Target, a secretion system C-terminal sorting domain-containing protein: MNILRLHTQSKLERMMSCQPSILAIQSFRQEADMIEVSAYPNPVSDVLYFDLKHKMGNYTDKVVRAATLTNLEGQLLYQKLFTKGDEYRINIPVALRGMFILKLTDNDGEIHTKKILINKEL

Starting antibody Fv (chains numbered sequentially; H: marks heavy, L: light, and target residues have no prefix): VH: EVQLVESGGGLVQPGGSLRLSCVASGLTSENAVASWVRQAPGKGLEWVSAILIFTGITYYSDSVKGRFTISRDSSMNTLYLQMDSLRVEDTAVYFCARARDRGGELLYPLRLPFYYWGQGTLVTVSS VL: QSVVTQPPSVSAAPGQKVTISCSGGSFGSSLSSVSWYQQLPGTAPKLLIYDNNKRPSGIPDRFSGSKSGTSATLDITGLQTGDEADYYCGTWDNSLNSWVFGGGTKLTVL

The two are predicted to dock like this:
Amino acid sequence: MNILRLHTQSKLERMMSCQPSILAIQSFRQEADMIEVSAYPNPVSDVLYFDLKHKMGNYTDKVVRAATLTNLEGQLLYQKLFTKGDEYRINIPVALRGMFILKLTDNDGEIHTKKILINKEL
Amino acid sequence: EVQLVESGGGLVQPGGSLRLSCVASGLTSENAVASWVRQAPGKGLEWVSAILIFTGITYYSDSVKGRFTISRDSSMNTLYLQMDSLRVEDTAVYFCARARDRGGELLYPLRLPFYYWGQGTLVTVSS
Amino acid sequence: QSVVTQPPSVSAAPGQKVTISCSGGSFGSSLSSVSWYQQLPGTAPKLLIYDNNKRPSGIPDRFSGSKSGTSATLDITGLQTGDEADYYCGTWDNSLNSWVFGGGTKLTVL
């Protein structure tokens, strides 16, 4: 009962916050809007793990097909492609440190982003 | 054997538009960087644009940013360059080029050298 | 644009060695990777050297490259008349977020 009402309310709130002009055209994309990047640890030093998760904990059929890292200046530093059975992780290159944008491309070609702090300690 | 074949070049007036195509054959991986590189008559090589073929993420030189759009078709075998608001200084032979496949993990993908080249297609912008 | 400088021309006799230089601040990073391209008259460029000193399959070992500091060189030994071409160095420049190429060197085999 409460879970169903929260889910419905959350979908509507996301639609309104994303595009004001909006409700009819984008209502059927609500499940994609409920997907967030889970990435850990953050800050990270050696290995970054990630996944695509439903914000409410519900089932999702979204899988990761690619991960890219760009720095805040827009430079492309890293790309890894994933196929069935691959573990969703990257080894942080030794030279990288500072703030980065992680972009995960899903099985539908949609891009999900998260800021990652790479903090190398010796 | 990998082959790249450009087409769509021609004569156009300043402010006009052209669309270039590059058809690739013999490729074995989706994890590739594809680029356009141009050469004005009697001049050197100038990088124009690149795309990460699988993800569709694009990059542009400052000289063409906002005027040119790189893309690819759903098969990922055809690369496009849409050129709008053309200027006389855009006159060049346009080559498509691709990096060699290095598997599913790329460090600094845009730094990969231009391993495969097409023959080029001439674009002339003149009034 | 970062200035990448090449001599405009070099020449040598058949069988001799020639060295083509390429210099600029774009080569100064330890992460910089220099590549060299041969362009025969009326043709597309061809990759000769990548990652400073590596040869693609099919490039004979009389072509060799090196990088030191902000300078890179292409050495061609045992010159043949078929080596007559324009030669370009290139690298990715982080500050420009772009590829940069040298202006090219015309090799004449006399």
């Amino acid at each position: 009962m409460n879970i169903l009402r929260l889910h419905t309310q959350s979908k509507l709130e996301r639609m309104m916050s994303c595009q004001p002009s909006i409700l009819a055209i984008q209502s059927f994309r609500q499940e994609a809007d409920m997907i967030e990047v889970s990435a850990y640890p953050n800050p990270v030093s050696d290995v970054l793990y990630f996944d695509l998760k439903h914000k409410m904990g519900n089932y999702t059929d979204k899988v990761v097909r690619a991960a890219t890292l760009t720095n805040l200046e827009g430079q492309l530093l890293y790309q890894k492609l994933f196929t069935k059975g691959d573990e969703y992780r990257i080894n942080i290159p030794v030279a990288l440190r500072g703030m980065f944008i992680l972009k995960l491309t899903d099985n539908d070609g949609e891009i999900h982003t998260k800021k990652i702090l790479i903090n190398k300690e010796l | 054997e990998v082959q790249l074949v450009e087409s769509g070049g021609g004569l156009v007036q300043p402010g006009g538009s052209l669309r270039l195509s590059c058809v690739a054959s013999g490729l074995t991986s989706e994890n590739a960087v594809a680029s356009w590189v141009r050469q004005a008559p009697g001049k050197g090589l100038e990088w124009v644009s690149a795309i990460l073929i699988f993800t569709g993420i694009t990059y542009y030189s400052d000289s063409v940013k906002g005027r040119f759009t790189i893309s690819r078709d759903s098969s990922m075998n055809t690369l496009y360059l849409q050129m709008d608001s053309l200027r006389v200084e855009d006159t060049a032979v346009y080559f498509c080029a691709r990096a060699r496949d290095r598997g599913g993990e790329l460090l600094y993908p845009l730094r990969l050298p231009f391993y495969y080249w097409g023959q080029g297609t001439l674009v002339t912008v003149s009034s | 644009q970062s200035v990448v400088t090449q001599p405009p021309s070099v020449s040598a006799a058949p069988g001799q060695k020639v060295t083509i230089s390429c210099s600029g601040g774009s080569f100064g990073s330890s992460l910089s990777s220099v590549s060299w391209y041969q362009q025969l008259p009326g043709t597309a460029p061809k990759l000769l050297i990548y990652d400073n000193n590596k040869r693609p399959s099919g490039i004979p070992d009389r072509f060799s490259g090196s990088k030191s500091g902000t300078s890179a060189t292409l050495d061609i030994t045992g010159l043949q008349t078929g080596d007559e071409a324009d030669y370009y160095c290139g690298t990715w420049d982080n500050s420009l977020n772009s590829w940069v190429f040298g202006g090219g060197t015309k090799l004449t085999v006399l």

Every binding outcome here was computed from a predicted structure, and nothing was measured.

## Mutant 1

In H:T55->E + H:G104->Y + H:E105->Q, the threonine had grazed target A66, Q79 and T105. The glycine had shared a backbone hydrogen bond with L81, and the glutamate had hydrogen-bonded to Y78 and rested against Y78 and K80. With these mutations, the binder's predicted hold loosened greatly, and the starting design remained the reference. No reliable pose emerged to show which mutation was responsible.

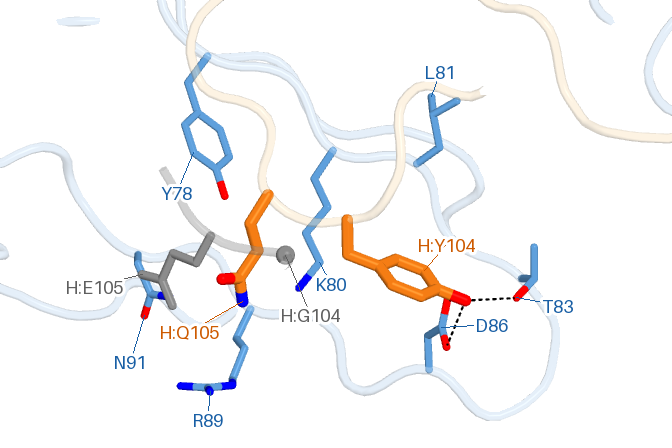
H:E105->Q and H:G104->Y near Y78, K80 and L81, with old side chains gray, new ones orange and target residues blue. The close-ups each come from a single predicted structure, whose polar contacts are dashed; the text counts only contacts that most of the models share.

## Mutant 2

H:G104->N replaced the CDR-H3 glycine whose backbone paired with L81. The mutation was predicted to favor complex formation, and this mutant became the reference. Asparagine kept the pairing, added a hydrogen bond to the L81 backbone and packed against that residue. Its short amide side chain probably supplied a grip that glycine lacked.

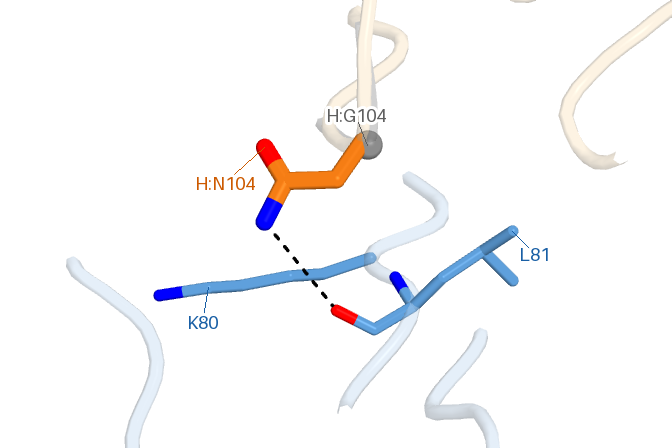
H:G104->N beside target K80 and L81.

## Mutant 3

H:L106->W + H:R111->S changed a leucine whose backbone paired with Q79 and an arginine with no lasting target contact. Predicted binding worsened. Tryptophan kept the pairing and lay against Q79 and L81, but H:N31 and H:T55 lost their hydrogen bonds to Q79. The bulky ring may have disturbed these polar contacts, though it was not tested alone.

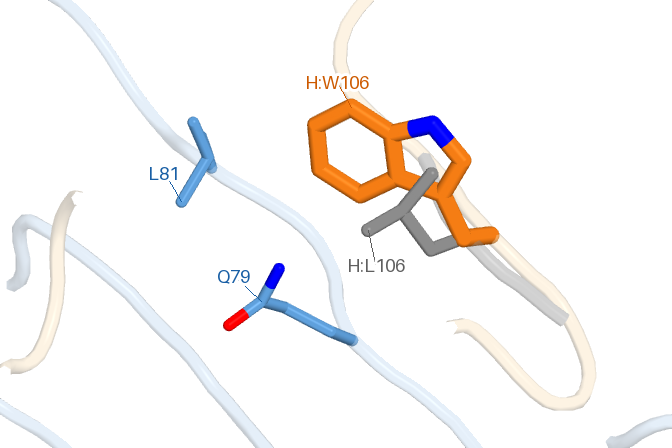
H:L106->W beside target Q79 and L81.

## Mutant 4

In H:L52->G + H:G56->V + H:Y108->F, the leucine had touched L76, the glycine had no regular partner, and the tyrosine had contacted L77 through packing and a backbone hydrogen bond. The modelled hold loosened. Phenylalanine preserved both L77 contacts, while H:G52 lost L76 and neighboring CDR-H2 contacts rearranged. Reduced hydrophobic cover over L76 was one plausible cause.

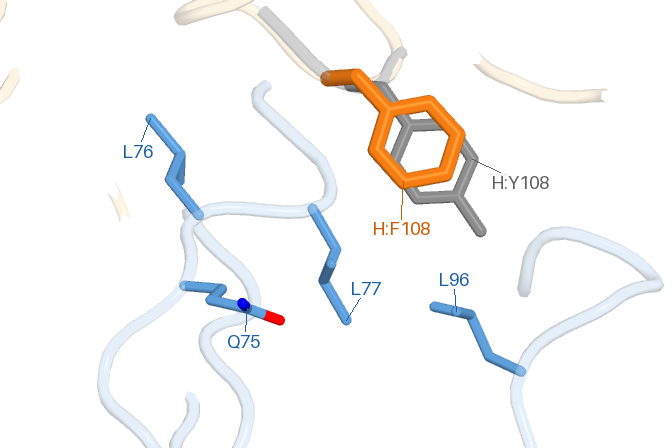
H:Y108->F near target Q75, L76 and L77.

## Mutant 5

H:G56->V + L:N94->S altered a CDR-H2 glycine without a stable contact and a CDR-L3 asparagine that only brushed Q75. The pair was predicted to favor complex formation and was carried into the reference. Neither new residue gained a contact; elsewhere, H:T55 settled against Q79 and H:Y59 left L76. These changes did not clearly explain the gain.

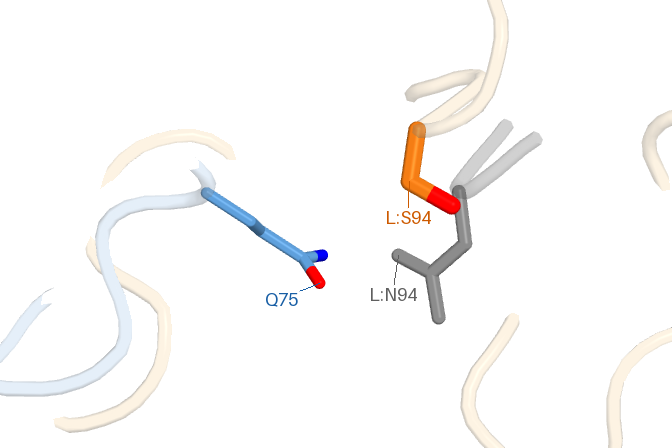
L:N94->S beside target Q75.

## Mutant 6

H:F54->V + H:N104->D replaced a ring lying against R65, A66 and L81 and the asparagine hydrogen-bonded to L81. Computed binding worsened. Valine reached only L81, and aspartate kept the backbone pairing but lost the side-chain bond. Either could have mattered: valine covered less surface, and a carboxylate could not donate a hydrogen bond as the amide could.

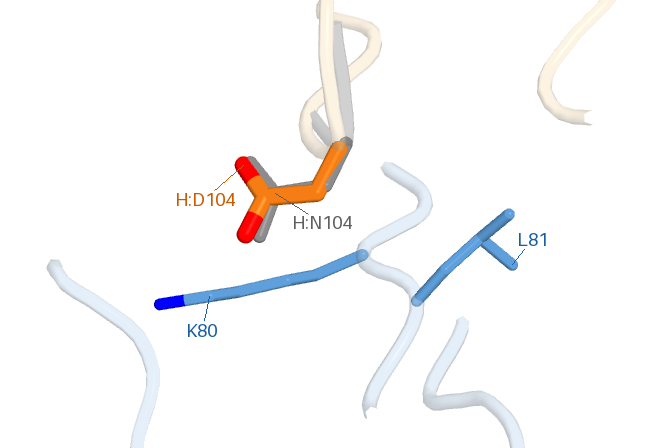
H:N104->D beside target K80 and L81.

## Mutant 7

H:F54->L + H:T55->A + H:I57->L all lay in CDR-H2. The phenylalanine had touched R65, A66 and L81, the threonine had packed against and hydrogen-bonded to Q79, and the isoleucine had skimmed T68 and Q79. The predicted hold tightened, making this the reference.

H:L54 kept only L81, the H:A55 backbone bonded to T105, H:L57 lay against T68 and K103, and H:Y59 regained L76. A better-seated loop may have outweighed the loss of side-chain hydrogen bonds from H:N31, H:T55 and H:N104, but no single mutation could be credited.

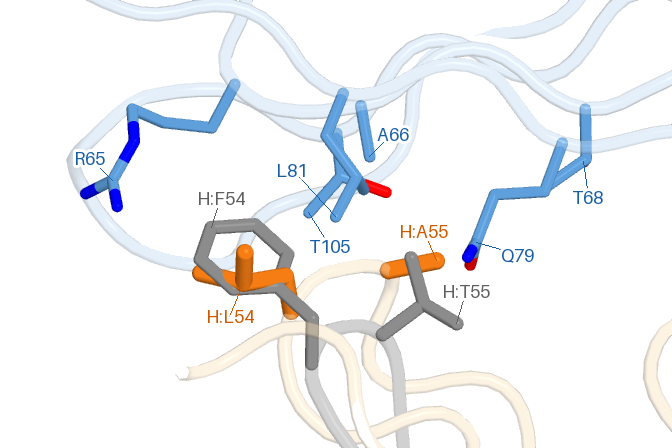
H:T55->A and H:F54->L among target R65, A66, Q79, L81 and T105.

## Mutant 8

H:Y108->A + H:P109->W + H:L110->S changed a CDR-H3 stretch where tyrosine paired with L77, proline touched L76 and Y78, and leucine touched L76. The set was predicted to strongly disfavor complex formation. The binder could not be placed reliably, perhaps because the loop no longer fitted this hydrophobic patch.

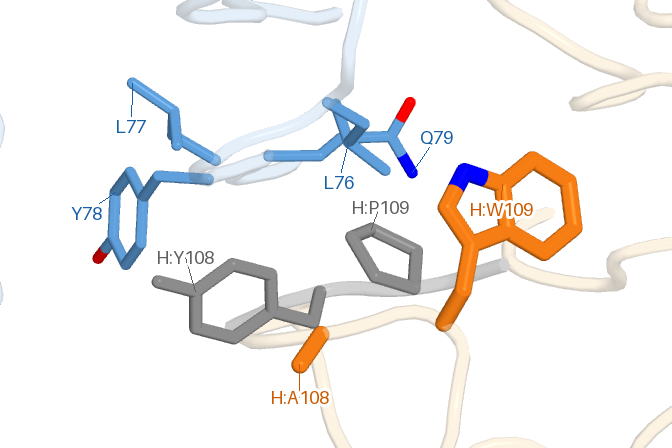
H:Y108->A and H:P109->W near target L76, L77 and Y78.

## Mutant 9

H:L52->M exchanged a leucine resting on L76. Predicted binding held about level, and the reference kept leucine. Methionine still touched L76, while H:L107 gained Y78 and L:N97 bonded to the G74 backbone. A hydrophobic side chain of similar size apparently did the same job.

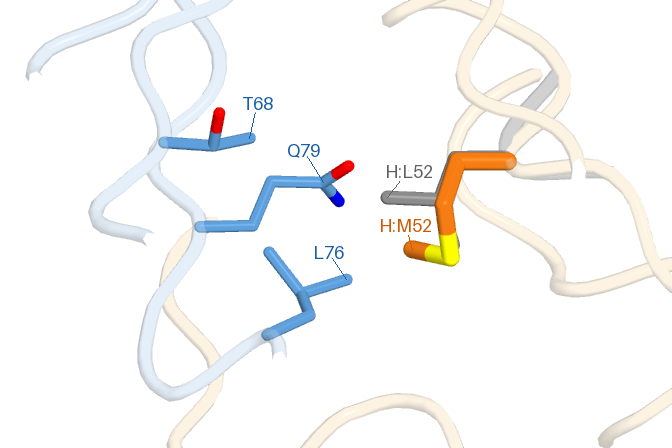
H:L52->M near target T68, L76 and Q79.

## Mutant 10

H:L52->F + H:P109->E replaced two residues lying against L76, the proline also meeting Y78. The computed hold loosened sharply, and no dependable pose remained. A charge on the hydrophobic patch or crowding by the new ring might have been responsible.

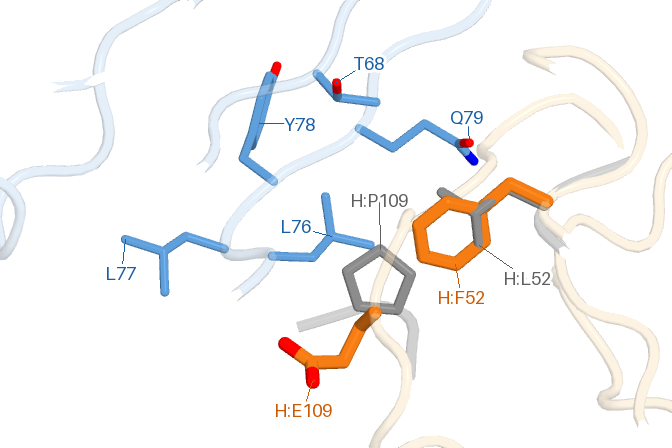
H:P109->E and H:L52->F, overlaid on the reference pose, near target T68, L76 and Y78.

## Mutant 11

H:Y108->T + L:N97->F changed the tyrosine paired with L77 and an asparagine in light contact with G74 and Q75. The pair was predicted to disfavor complex formation by a wide margin. Threonine kept both L77 contacts and phenylalanine packed against G74 and Q75, while H:L107 gained Y78 and H:E105 lost K80. The contacts did not account for so large a drop.

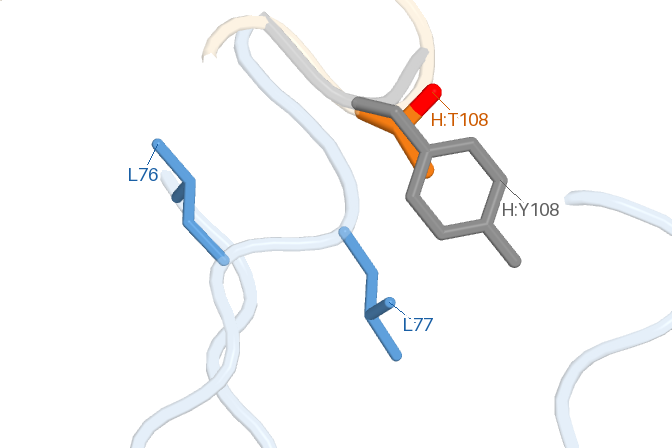
H:Y108->T beside target L76 and L77.

## Mutant 12

H:L52->P + H:A55->V + H:Y108->E replaced residues that contacted L76, T105 and L77, respectively. Predicted binding worsened greatly. The L76 and L77 contacts survived, and CDR-H2 gained others at Q79, I111 and G74, but H:V55 lost the T105 bond and H:L54 lost L81. A distorted CDR-H2 or a charge beside L77 may have contributed.

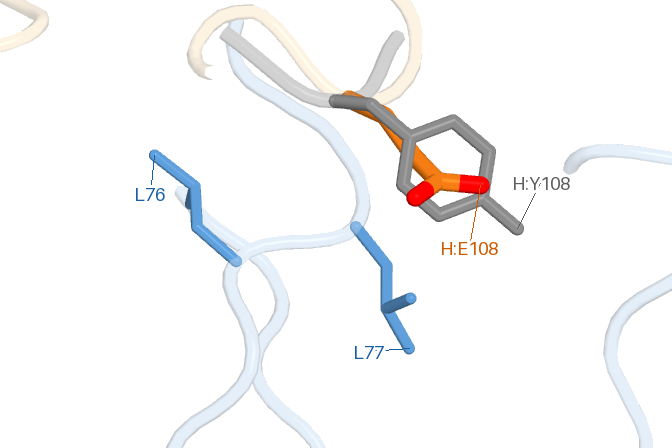
H:Y108->E beside target L76 and L77.

## Mutant 13

H:E30->D + H:L54->F + H:A55->T changed a CDR-H1 glutamate with no consistent contact and reverted the residues touching L81 and T105. The modelled hold loosened. H:D30 grazed L81, and the earlier ring contacts and hydrogen bonds to Q79 and L81 returned, but H:L57 lost K103. The smaller pair at H:54 and H:55 may have let H:L57 seat better, although an effect of H:D30 could not be excluded.

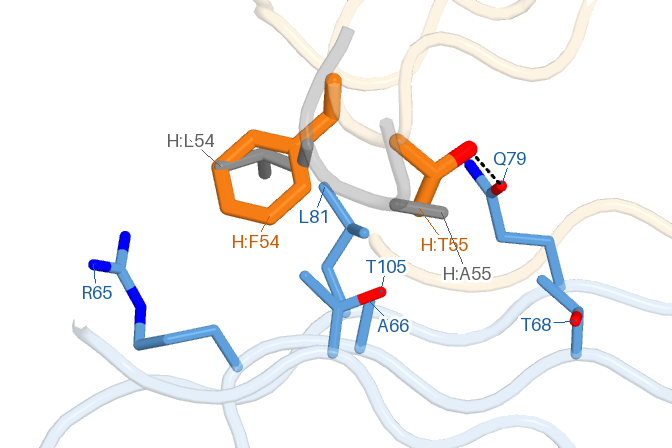
H:L54->F and H:A55->T among target R65, A66, Q79, L81 and T105.

## Mutant 14

H:L107->Q replaced the CDR-H3 leucine resting against P93. This mutation alone was predicted to strongly disfavor complex formation. The binder shifted, and the glutamine backbone paired with I111. Leucine had probably served as a nonpolar anchor that kept the loop in register.

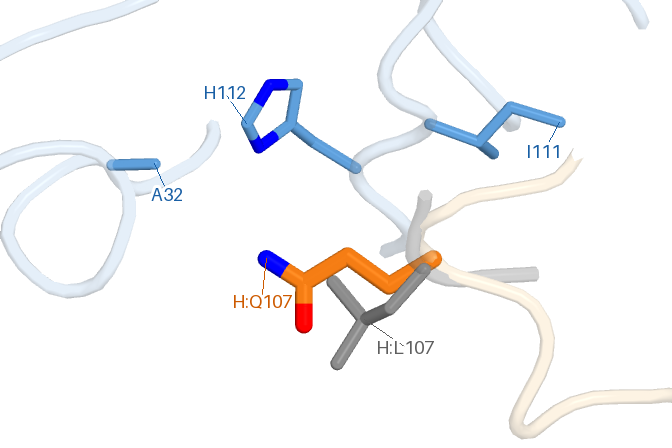
H:L107->Q near target A32, I111 and H112, with the reference overlaid on the mutant's pose.

## Mutant 15

In H:L57->W + H:P109->Y, the leucine had touched T68 and K103, and the proline L76 and Y78. Expected binding worsened greatly, with no trustworthy placement of the binder. Either large ring might have been hard to accommodate.

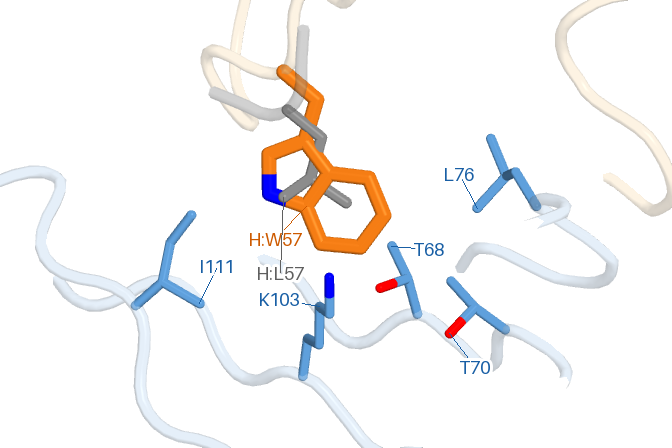
H:L57->W near target T68, L76 and K103.

## Mutant 16

H:Y108->T + H:P109->N changed the tyrosine paired with L77 and the proline against L76 and Y78. The predicted hold loosened drastically, and the pose became uncertain. The small polar residues may have cost both hydrophobic contact and the backbone restraint of proline.

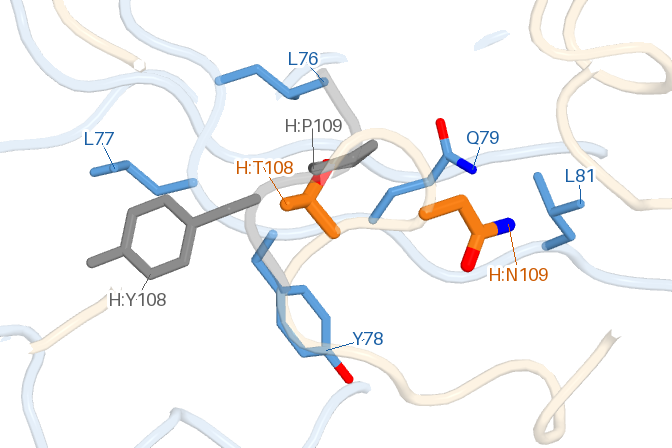
H:P109->N and H:Y108->T near target L76, L77 and Y78.

## Mutant 17

H:E105->L + H:L106->Q + H:P109->F replaced the glutamate on Y78 and K80, the leucine paired with Q79, and the proline on L76 and Y78. The set was predicted to heavily disfavor complex formation. As with every replacement of H:P109, no reliable pose was found. This suggested that proline shaped the loop, although it was never mutated alone.

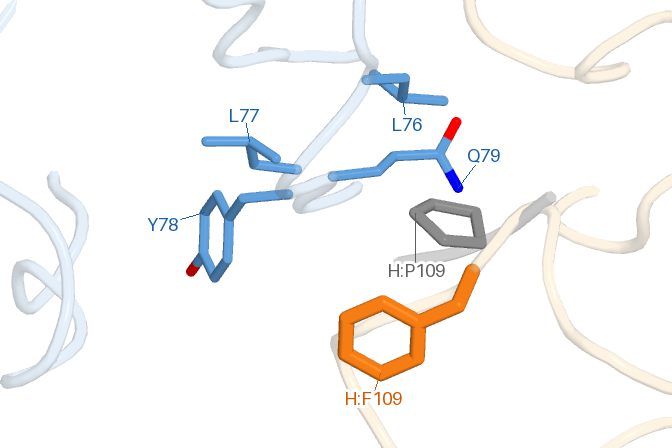
H:P109->F, overlaid on the reference pose, near target L76, L77 and Y78.

## The final design and what the target wants

Mutant 7 was the best design, with predicted binding far better than at the start. It carried H:F54->L + H:T55->A + H:G56->V + H:I57->L + H:G104->N + L:N94->S, and its interface was modelled with confidence.

Final sequence: VH: EVQLVESGGGLVQPGGSLRLSCVASGLTSENAVASWVRQAPGKGLEWVSAILILAVLTYYSDSVKGRFTISRDSSMNTLYLQMDSLRVEDTAVYFCARARDRGNELLYPLRLPFYYWGQGTLVTVSS VL: QSVVTQPPSVSAAPGQKVTISCSGGSFGSSLSSVSWYQQLPGTAPKLLIYDNNKRPSGIPDRFSGSKSGTSATLDITGLQTGDEADYYCGTWDSSLNSWVFGGGTKLTVL

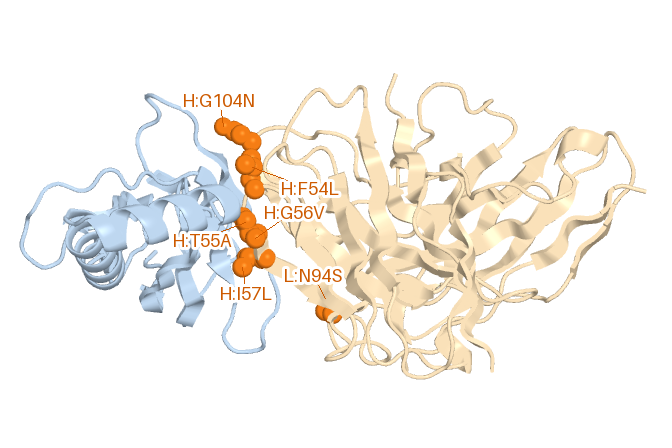
The final complex, with the target pale blue, the binder pale orange and side chains that differ from the start as orange spheres.

The predictions favored a CDR-H3 running along the target strand, with the backbones of H:104, H:106 and H:108 bonded to L81, Q79 and L77. Single mutations gave the clearest evidence: an asparagine amide at H:104, a nonpolar leucine at H:107 against P93, and leucine or methionine at H:52 against L76.

Combined mutations supported, less directly, keeping H:E105 against Y78 and K80, along with H:L106, H:Y108, H:P109 and H:L110. In CDR-H2 they favored leucines at H:54 and H:57 with a small alanine at H:55. The light chain contributed little beyond a hydrogen bond from the L:S94 backbone to Q75.

The predictions argued against a polar glutamine at H:107 and against combinations that replaced H:Y108 or H:P109, added bulky rings at H:104 or H:106, or put charge beside L76 and L77. Extra contacts alone did not ensure better predicted binding.